Designing a minibinder for an Hpt domain

The target is an Hpt domain-containing protein from Pararhodobacter zhoushanensis, possibly just one domain of it.

Target sequence: MIDWEHVNQLRTDVGDGFDDIVEVFLQEVSDRLARVDVDADLQTLAADLHFLKGAALNLGFQDFAERCARGEDSAMAGRRGEVTLSELIQSFEDTRAAFVSGLSRQAA

Starting binder, 82 residues: RSVERRVRFYARVAVRLLRPFMKVSEETLERVIEEVLGEAGDDDSEERLYRLIMRAYRKHVPKDDDAFDLVGKALARLMARQ

The predicted pose of the binder on its target:
Amino acid sequence: MIDWEHVNQLRTDVGDGFDDIVEVFLQEVSDRLARVDVDADLQTLAADLHFLKGAALNLGFQDFAERCARGEDSAMAGRRGEVTLSELIQSFEDTRAAFVSGLSRQAA
Amino acid sequence: RSVERRVRFYARVAVRLLRPFMKVSEETLERVIEEVLGEAGDDDSEERLYRLIMRAYRKHVPKDDDAFDLVGKALARLMARQ
């Protein structure tokens, strides 16, 4: 699910630079997600998930951010096995597709 | 464009982007604006203003280098549109 009210408020707040900010955030989430290592030390894993959560909230990727938050909590509790990278990747890819499609409707 | 209007705009965008990572109060926002305006001049480039703003935030909020790097990239991209 995408928080379109948040997305529209971001567009209002940043004005003409909205597309550039979105591009930066999408690229950074994609790059960091591609480098997540569930076998890294738990502090590193938790920090990666924290980063992904915050960046995703800026994009309005509410469900993906919640998945990152749960993964962060699991990593901090020592339960790395609860972090399923393939599900995170699938959630991000599905959400990104919906987001791009929805931006076309919002801009119209 | 006065330097005050530019600083207020960029500082508000920065706090908007930082808040998903950390708590940033309205008092912190106003302190950052005040500190930057005390140092900035009308002739300062957009790049210098953004650097002053991010440096000021780093002094007043929890340390999170990755968040600051991301927000800094976003602000730099926004400012390059000038």

The site is helical, with hydrophobic target residues such as Ile21, Phe25 and Phe51 alongside charged ones such as Asp20, Glu28 and Arg32. The binder meets it mainly with helices 1 and 4. Every structure and binding effect described here is predicted by computer, not measured.

What does Leu17Gln do to the starting design? The binder's Leu17, in helix 1, rests against target Ile21 and Phe25, and its backbone hydrogen-bonds to Asn58. The modelled interface deteriorates sharply. No reliable binding arrangement emerges, probably because a polar amide suits this hydrophobic patch poorly.

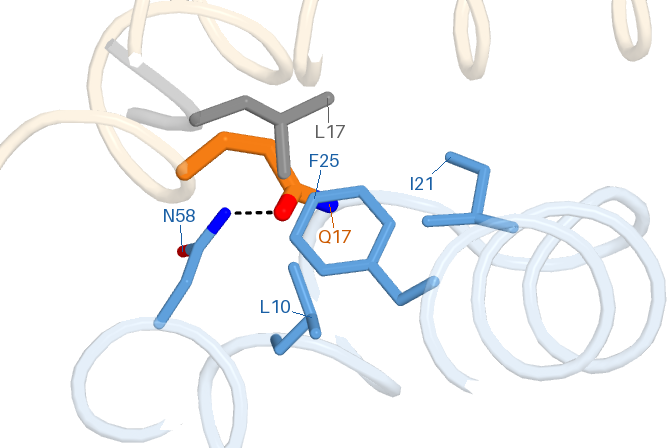
Leu17Gln near target Ile21, Phe25 and Asn58, with the old side chain gray, the new one orange and target residues blue. The close-ups each come from a single predicted structure, whose polar contacts are dashed; the text counts only contacts that most of the models share.

How do Phe21Thr and Arg81Tyr fare together? Binder Phe21 lies on target Phe51, Gly54 and Ala55, while Arg81 hydrogen-bonds to the Asp16 backbone and salt-bridges Asp20. The modelled interface deteriorates badly. Thr21 only grazes the target, Tyr81 trades the salt bridge for a hydrogen bond, and binder Leu17, Leu70 and Ala74 lose some packing. Losing the phenyl ring may be responsible, but the mutations are not separated.

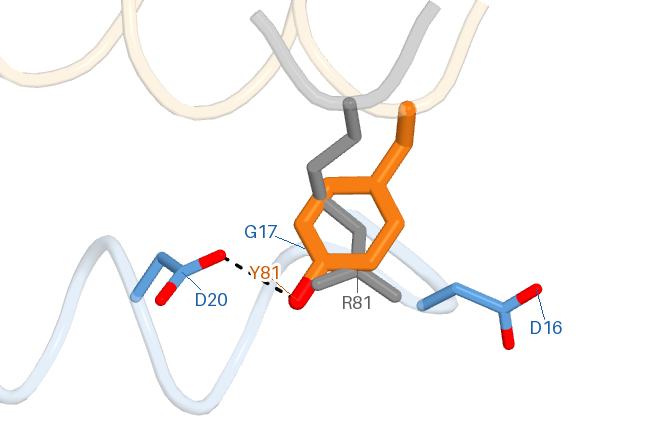
Arg81Tyr beside target Asp16, Gly17 and Asp20.

What about Ala74Ser, in binder helix 4, where alanine sits against target Ile21 and Phe25? The modelled interface is essentially unchanged. Serine makes only faint contact there and is presumably small enough to be tolerated.

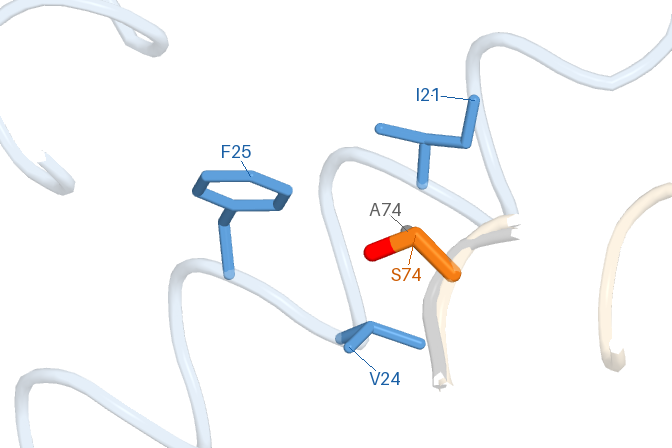
Ala74Ser beside target Ile21, Val24 and Phe25.

What happens with Arg81Ser, replacing the binder arginine that bonds to target Asp16 and Asp20? The modelled interface improves, and this mutant becomes the best design so far. Serine hardly reaches the target, and binder Phe9 loses contact with target Val14. These losses do not explain the gain, though they suggest that the arginine's bonds are dispensable.

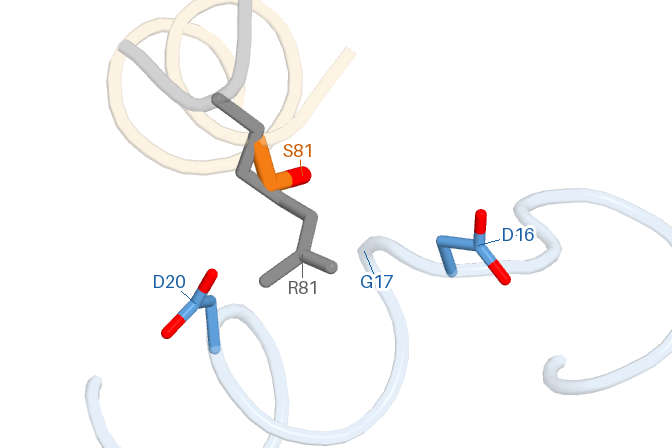
Arg81Ser beside target Asp16, Gly17 and Asp20.

With Ser81 carried forward, what does Arg77Lys do? Binder Arg77 now salt-bridges target Asp20 and Glu23 and leans on Val24. The modelled interface holds steady. Lysine keeps only the Val24 contact, so these salt bridges seem to add little.

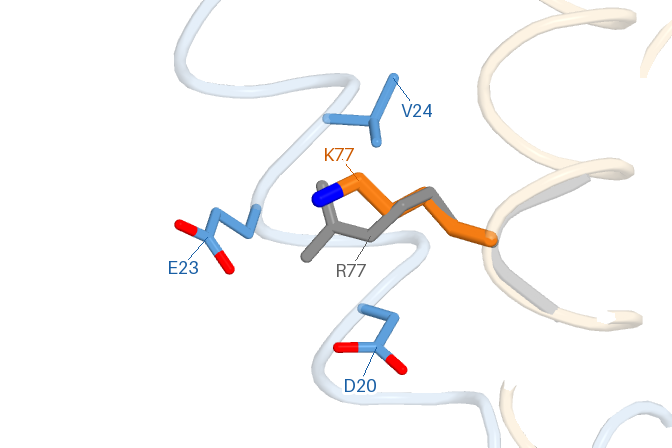
Arg77Lys beside target Asp20, Glu23 and Val24.

How does the binder take Pro20Gly, where proline nestles against target Gly54, Leu57 and Asn58? There is no real change in the modelled interface. Glycine scarcely meets those residues, while binder Phe9 regains target Val14. The proline ring appears unnecessary.

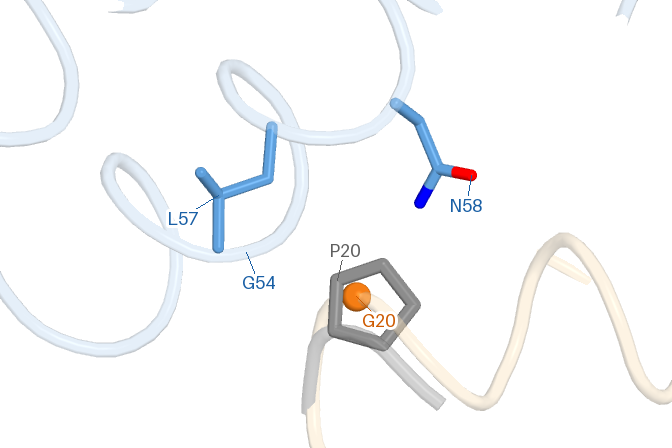
Pro20Gly beside target Gly54, Leu57 and Asn58.

What follows from Leu78Arg, given that binder Leu78 touches target Gly17 and Ile21? The modelled interface stays about level. Arginine retains those contacts and hydrogen-bonds to the backbone of Val14 and Asp16, but binder Arg77 loses its salt bridges. Gains and losses may cancel.

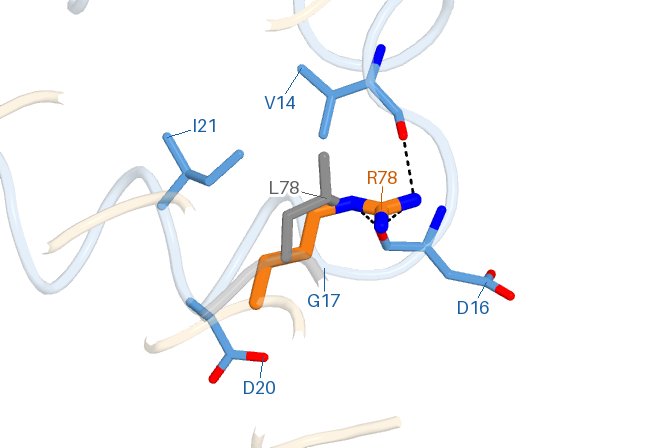
Leu78Arg near target Val14, Asp16, Gly17 and Ile21.

And Leu78Tyr, which replaces the same leucine on target Gly17 and Ile21 with a ring? The modelled interface is much the same. Tyrosine keeps both contacts and reaches Val14, hydrogen-bonding to its backbone. The position seems roomy, with little to gain from extra contact.

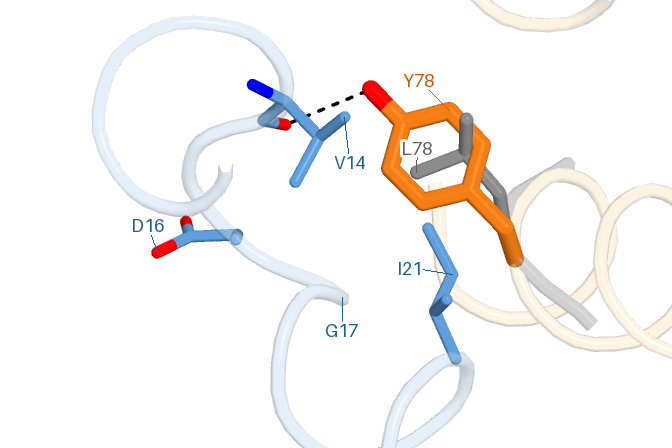
Leu78Tyr near target Val14, Gly17 and Ile21.

What if Leu17Gln is paired with Ala67Asp? In the best design so far, binder Leu17 lies against target Phe25 and Ala67 just brushes Phe51. The modelled interface deteriorates severely, and the binder's placement is uncertain. Leu17Gln alone does this to the starting design, so the aspartate's own effect is unknown.

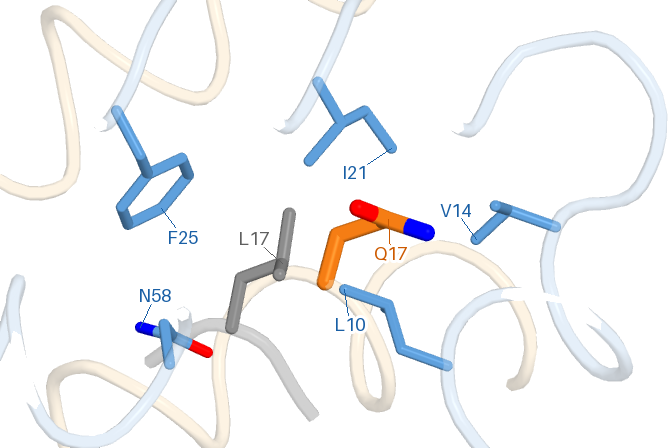
Leu17Gln overlaid on the earlier design's pose, near target Ile21, Phe25 and Asn58.

How does Phe21Thr combine with Ala67Met? Binder Phe21 covers target Phe51, Gly54 and Ala55, and Ala67 lies at the edge of Phe51. The modelled interface deteriorates. Thr21 keeps only Gly54, while Met67 reaches Phe51 and Gly54. Methionine may partly fill the space the ring leaves, though neither mutation is tested alone.

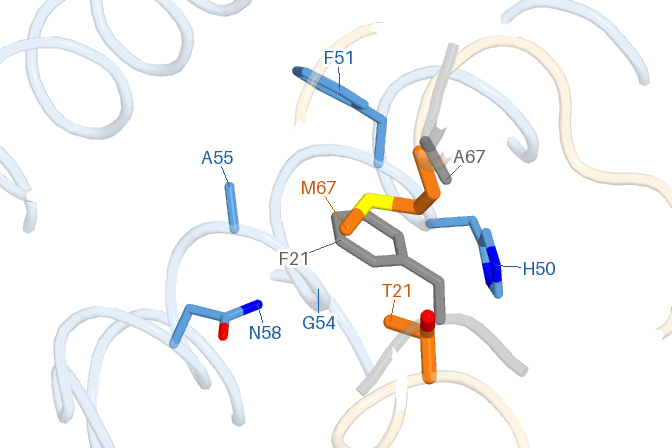
Phe21Thr and Ala67Met near target Phe51, Gly54 and Ala55.

What comes of Phe21Trp with Leu70Phe? Binder Phe21 and Leu70 both contact target Phe51 and Ala55, and Leu70 also meets Phe25 and Glu28. Here the modelled interface deteriorates. Both new rings keep the old partners, but binder Asp64 loses its hydrogen bond to target His50. The combined bulk may shift the fit, with neither mutation singled out.

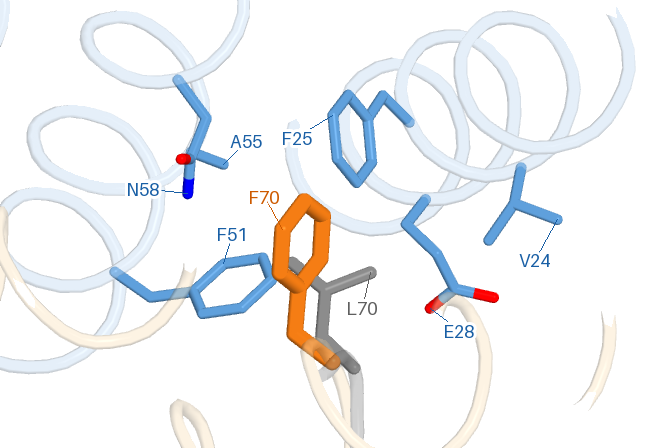
Leu70Phe near target Phe25, Glu28, Phe51 and Ala55.

How do Leu17Tyr and Leu70Glu fare, replacing binder leucines that both touch target Phe25? The modelled interface deteriorates greatly, leaving no dependable pose. Tyrosine may be too large or polar, and glutamate would bring negative charge to a hydrophobic patch beside target Glu28. Either could be responsible.

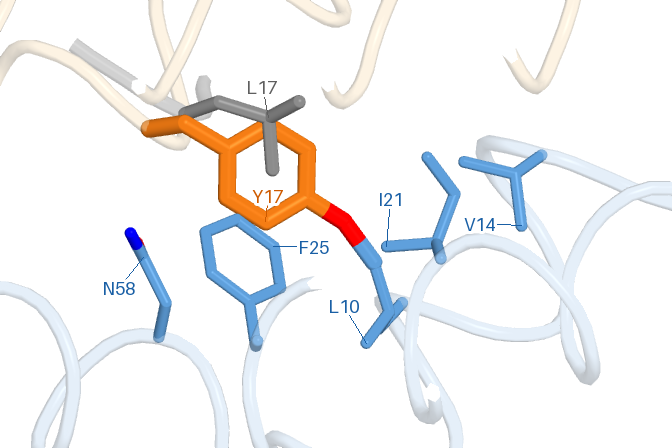
Leu17Tyr near target Ile21, Phe25 and Asn58.

What does Leu78Trp make of the binder's contact with target Gly17 and Ile21? It leaves the modelled interface about where it was. Like tyrosine, tryptophan keeps those partners and adds packing and a hydrogen bond at Val14, again suggesting room to spare.

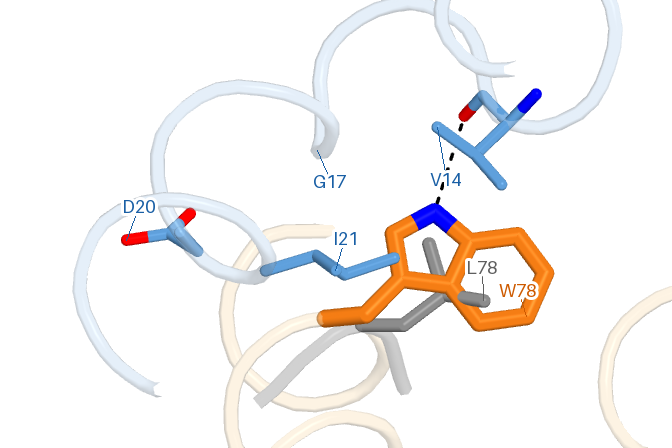
Leu78Trp near target Val14, Gly17 and Ile21.

What about Pro20Ile, at the binder proline facing target Gly54, Leu57 and Asn58? The modelled interface deteriorates steeply. Isoleucine touches the same residues, but binder Phe21 loses target Phe51 and Ala55, and binder Arg16 loses its hydrogen bond to the His6 backbone. Since glycine is tolerated, the likely trouble is a branched side chain propping helix 1 away.

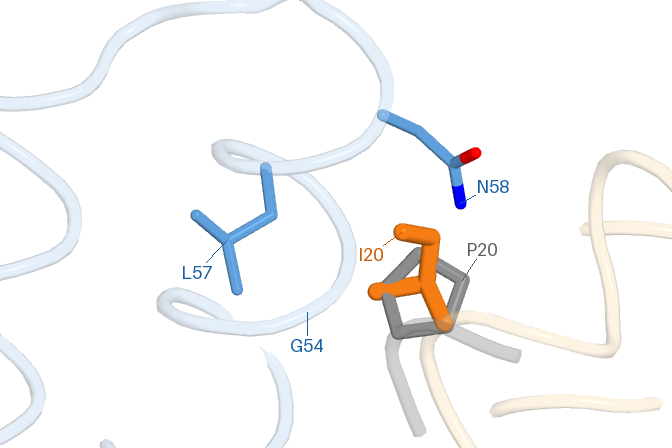
Pro20Ile beside target Gly54, Leu57 and Asn58.

What happens when Leu17Pro joins Ala74Lys? Both original binder residues touch target Phe25, and Ala74 also meets Ile21. A large deterioration of the modelled interface follows, with no trustworthy pose. Proline could distort helix 1, and lysine could force a long, charged chain into a tight hydrophobic spot, but their shares cannot be told apart.

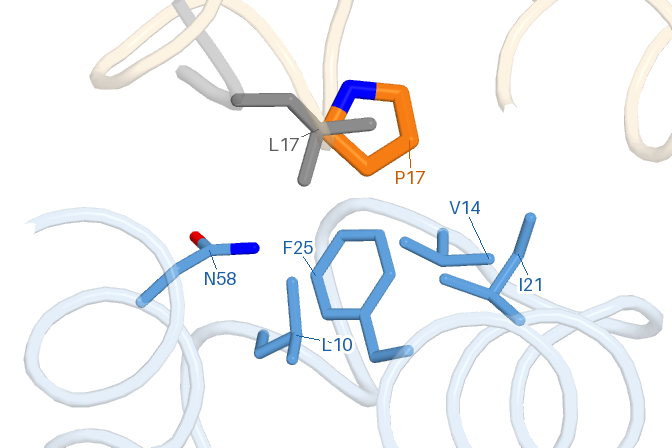
Leu17Pro near target Ile21, Phe25 and Asn58.

What do Glu39Leu and Met79Ala do? These binder residues, in helices 2 and 4 respectively, have no lasting contact with the target. The modelled interface improves, making this mutant the best design so far. Neither new residue steadily touches the target, so contacts offer no explanation. An effect on the binder's own fold is possible, from either mutation or both.

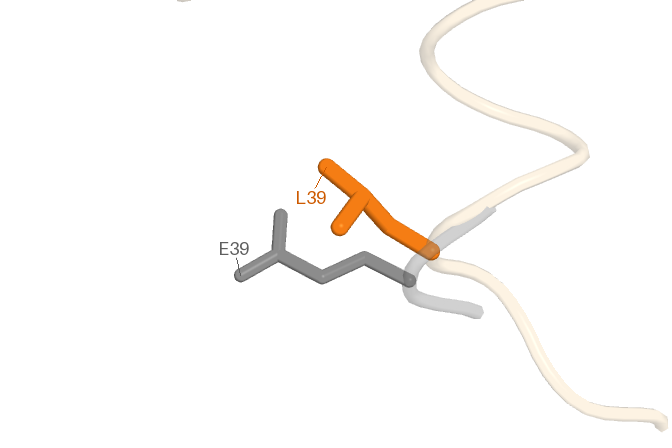
Glu39Leu, with no target residue close enough to be drawn.

The best design overall carries Arg81Ser, Glu39Leu and Met79Ala. Its modelled interface is greatly improved over the start and is predicted with confidence.

Final sequence: RSVERRVRFYARVAVRLLRPFMKVSEETLERVIEEVLGLAGDDDSEERLYRLIMRAYRKHVPKDDDAFDLVGKALARLAASQ

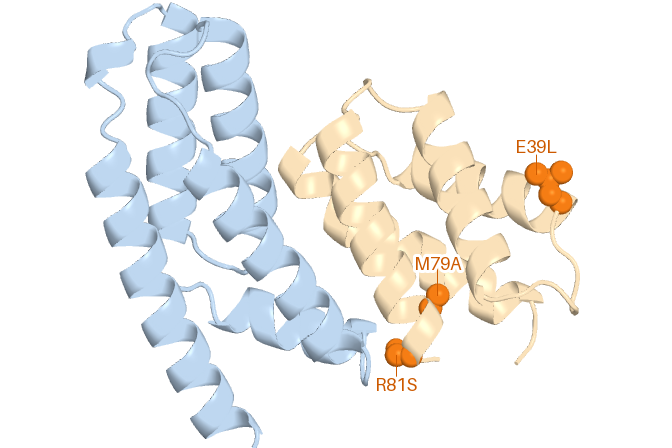
The final complex, with the target pale blue, the binder pale orange and the mutated side chains as orange spheres.

For this target, the predictions favor a hydrophobic center over Phe25, Phe51 and Gly54, supplied by binder Leu17, Phe21 and Leu70. The case for leucine at 17 is clearest, while support for the other two comes only from paired mutations. Binder position 20 does best with proline or glycine, and position 74 accepts the small alanine or serine.

Around that center, the final model keeps salt bridges from binder Arg16, Asp66 and Lys73 to target Asp13, Arg32 and Glu28, respectively, though none is tested directly. Binder position 77 takes arginine or lysine, 78 accepts varied large side chains, and 81 does better with serine than arginine. Leu39 with Ala79 is favored away from the site. The predictions argue against a polar residue at 17, branched bulk at 20, shrinking Phe21, and enlarging 21 and 70 together.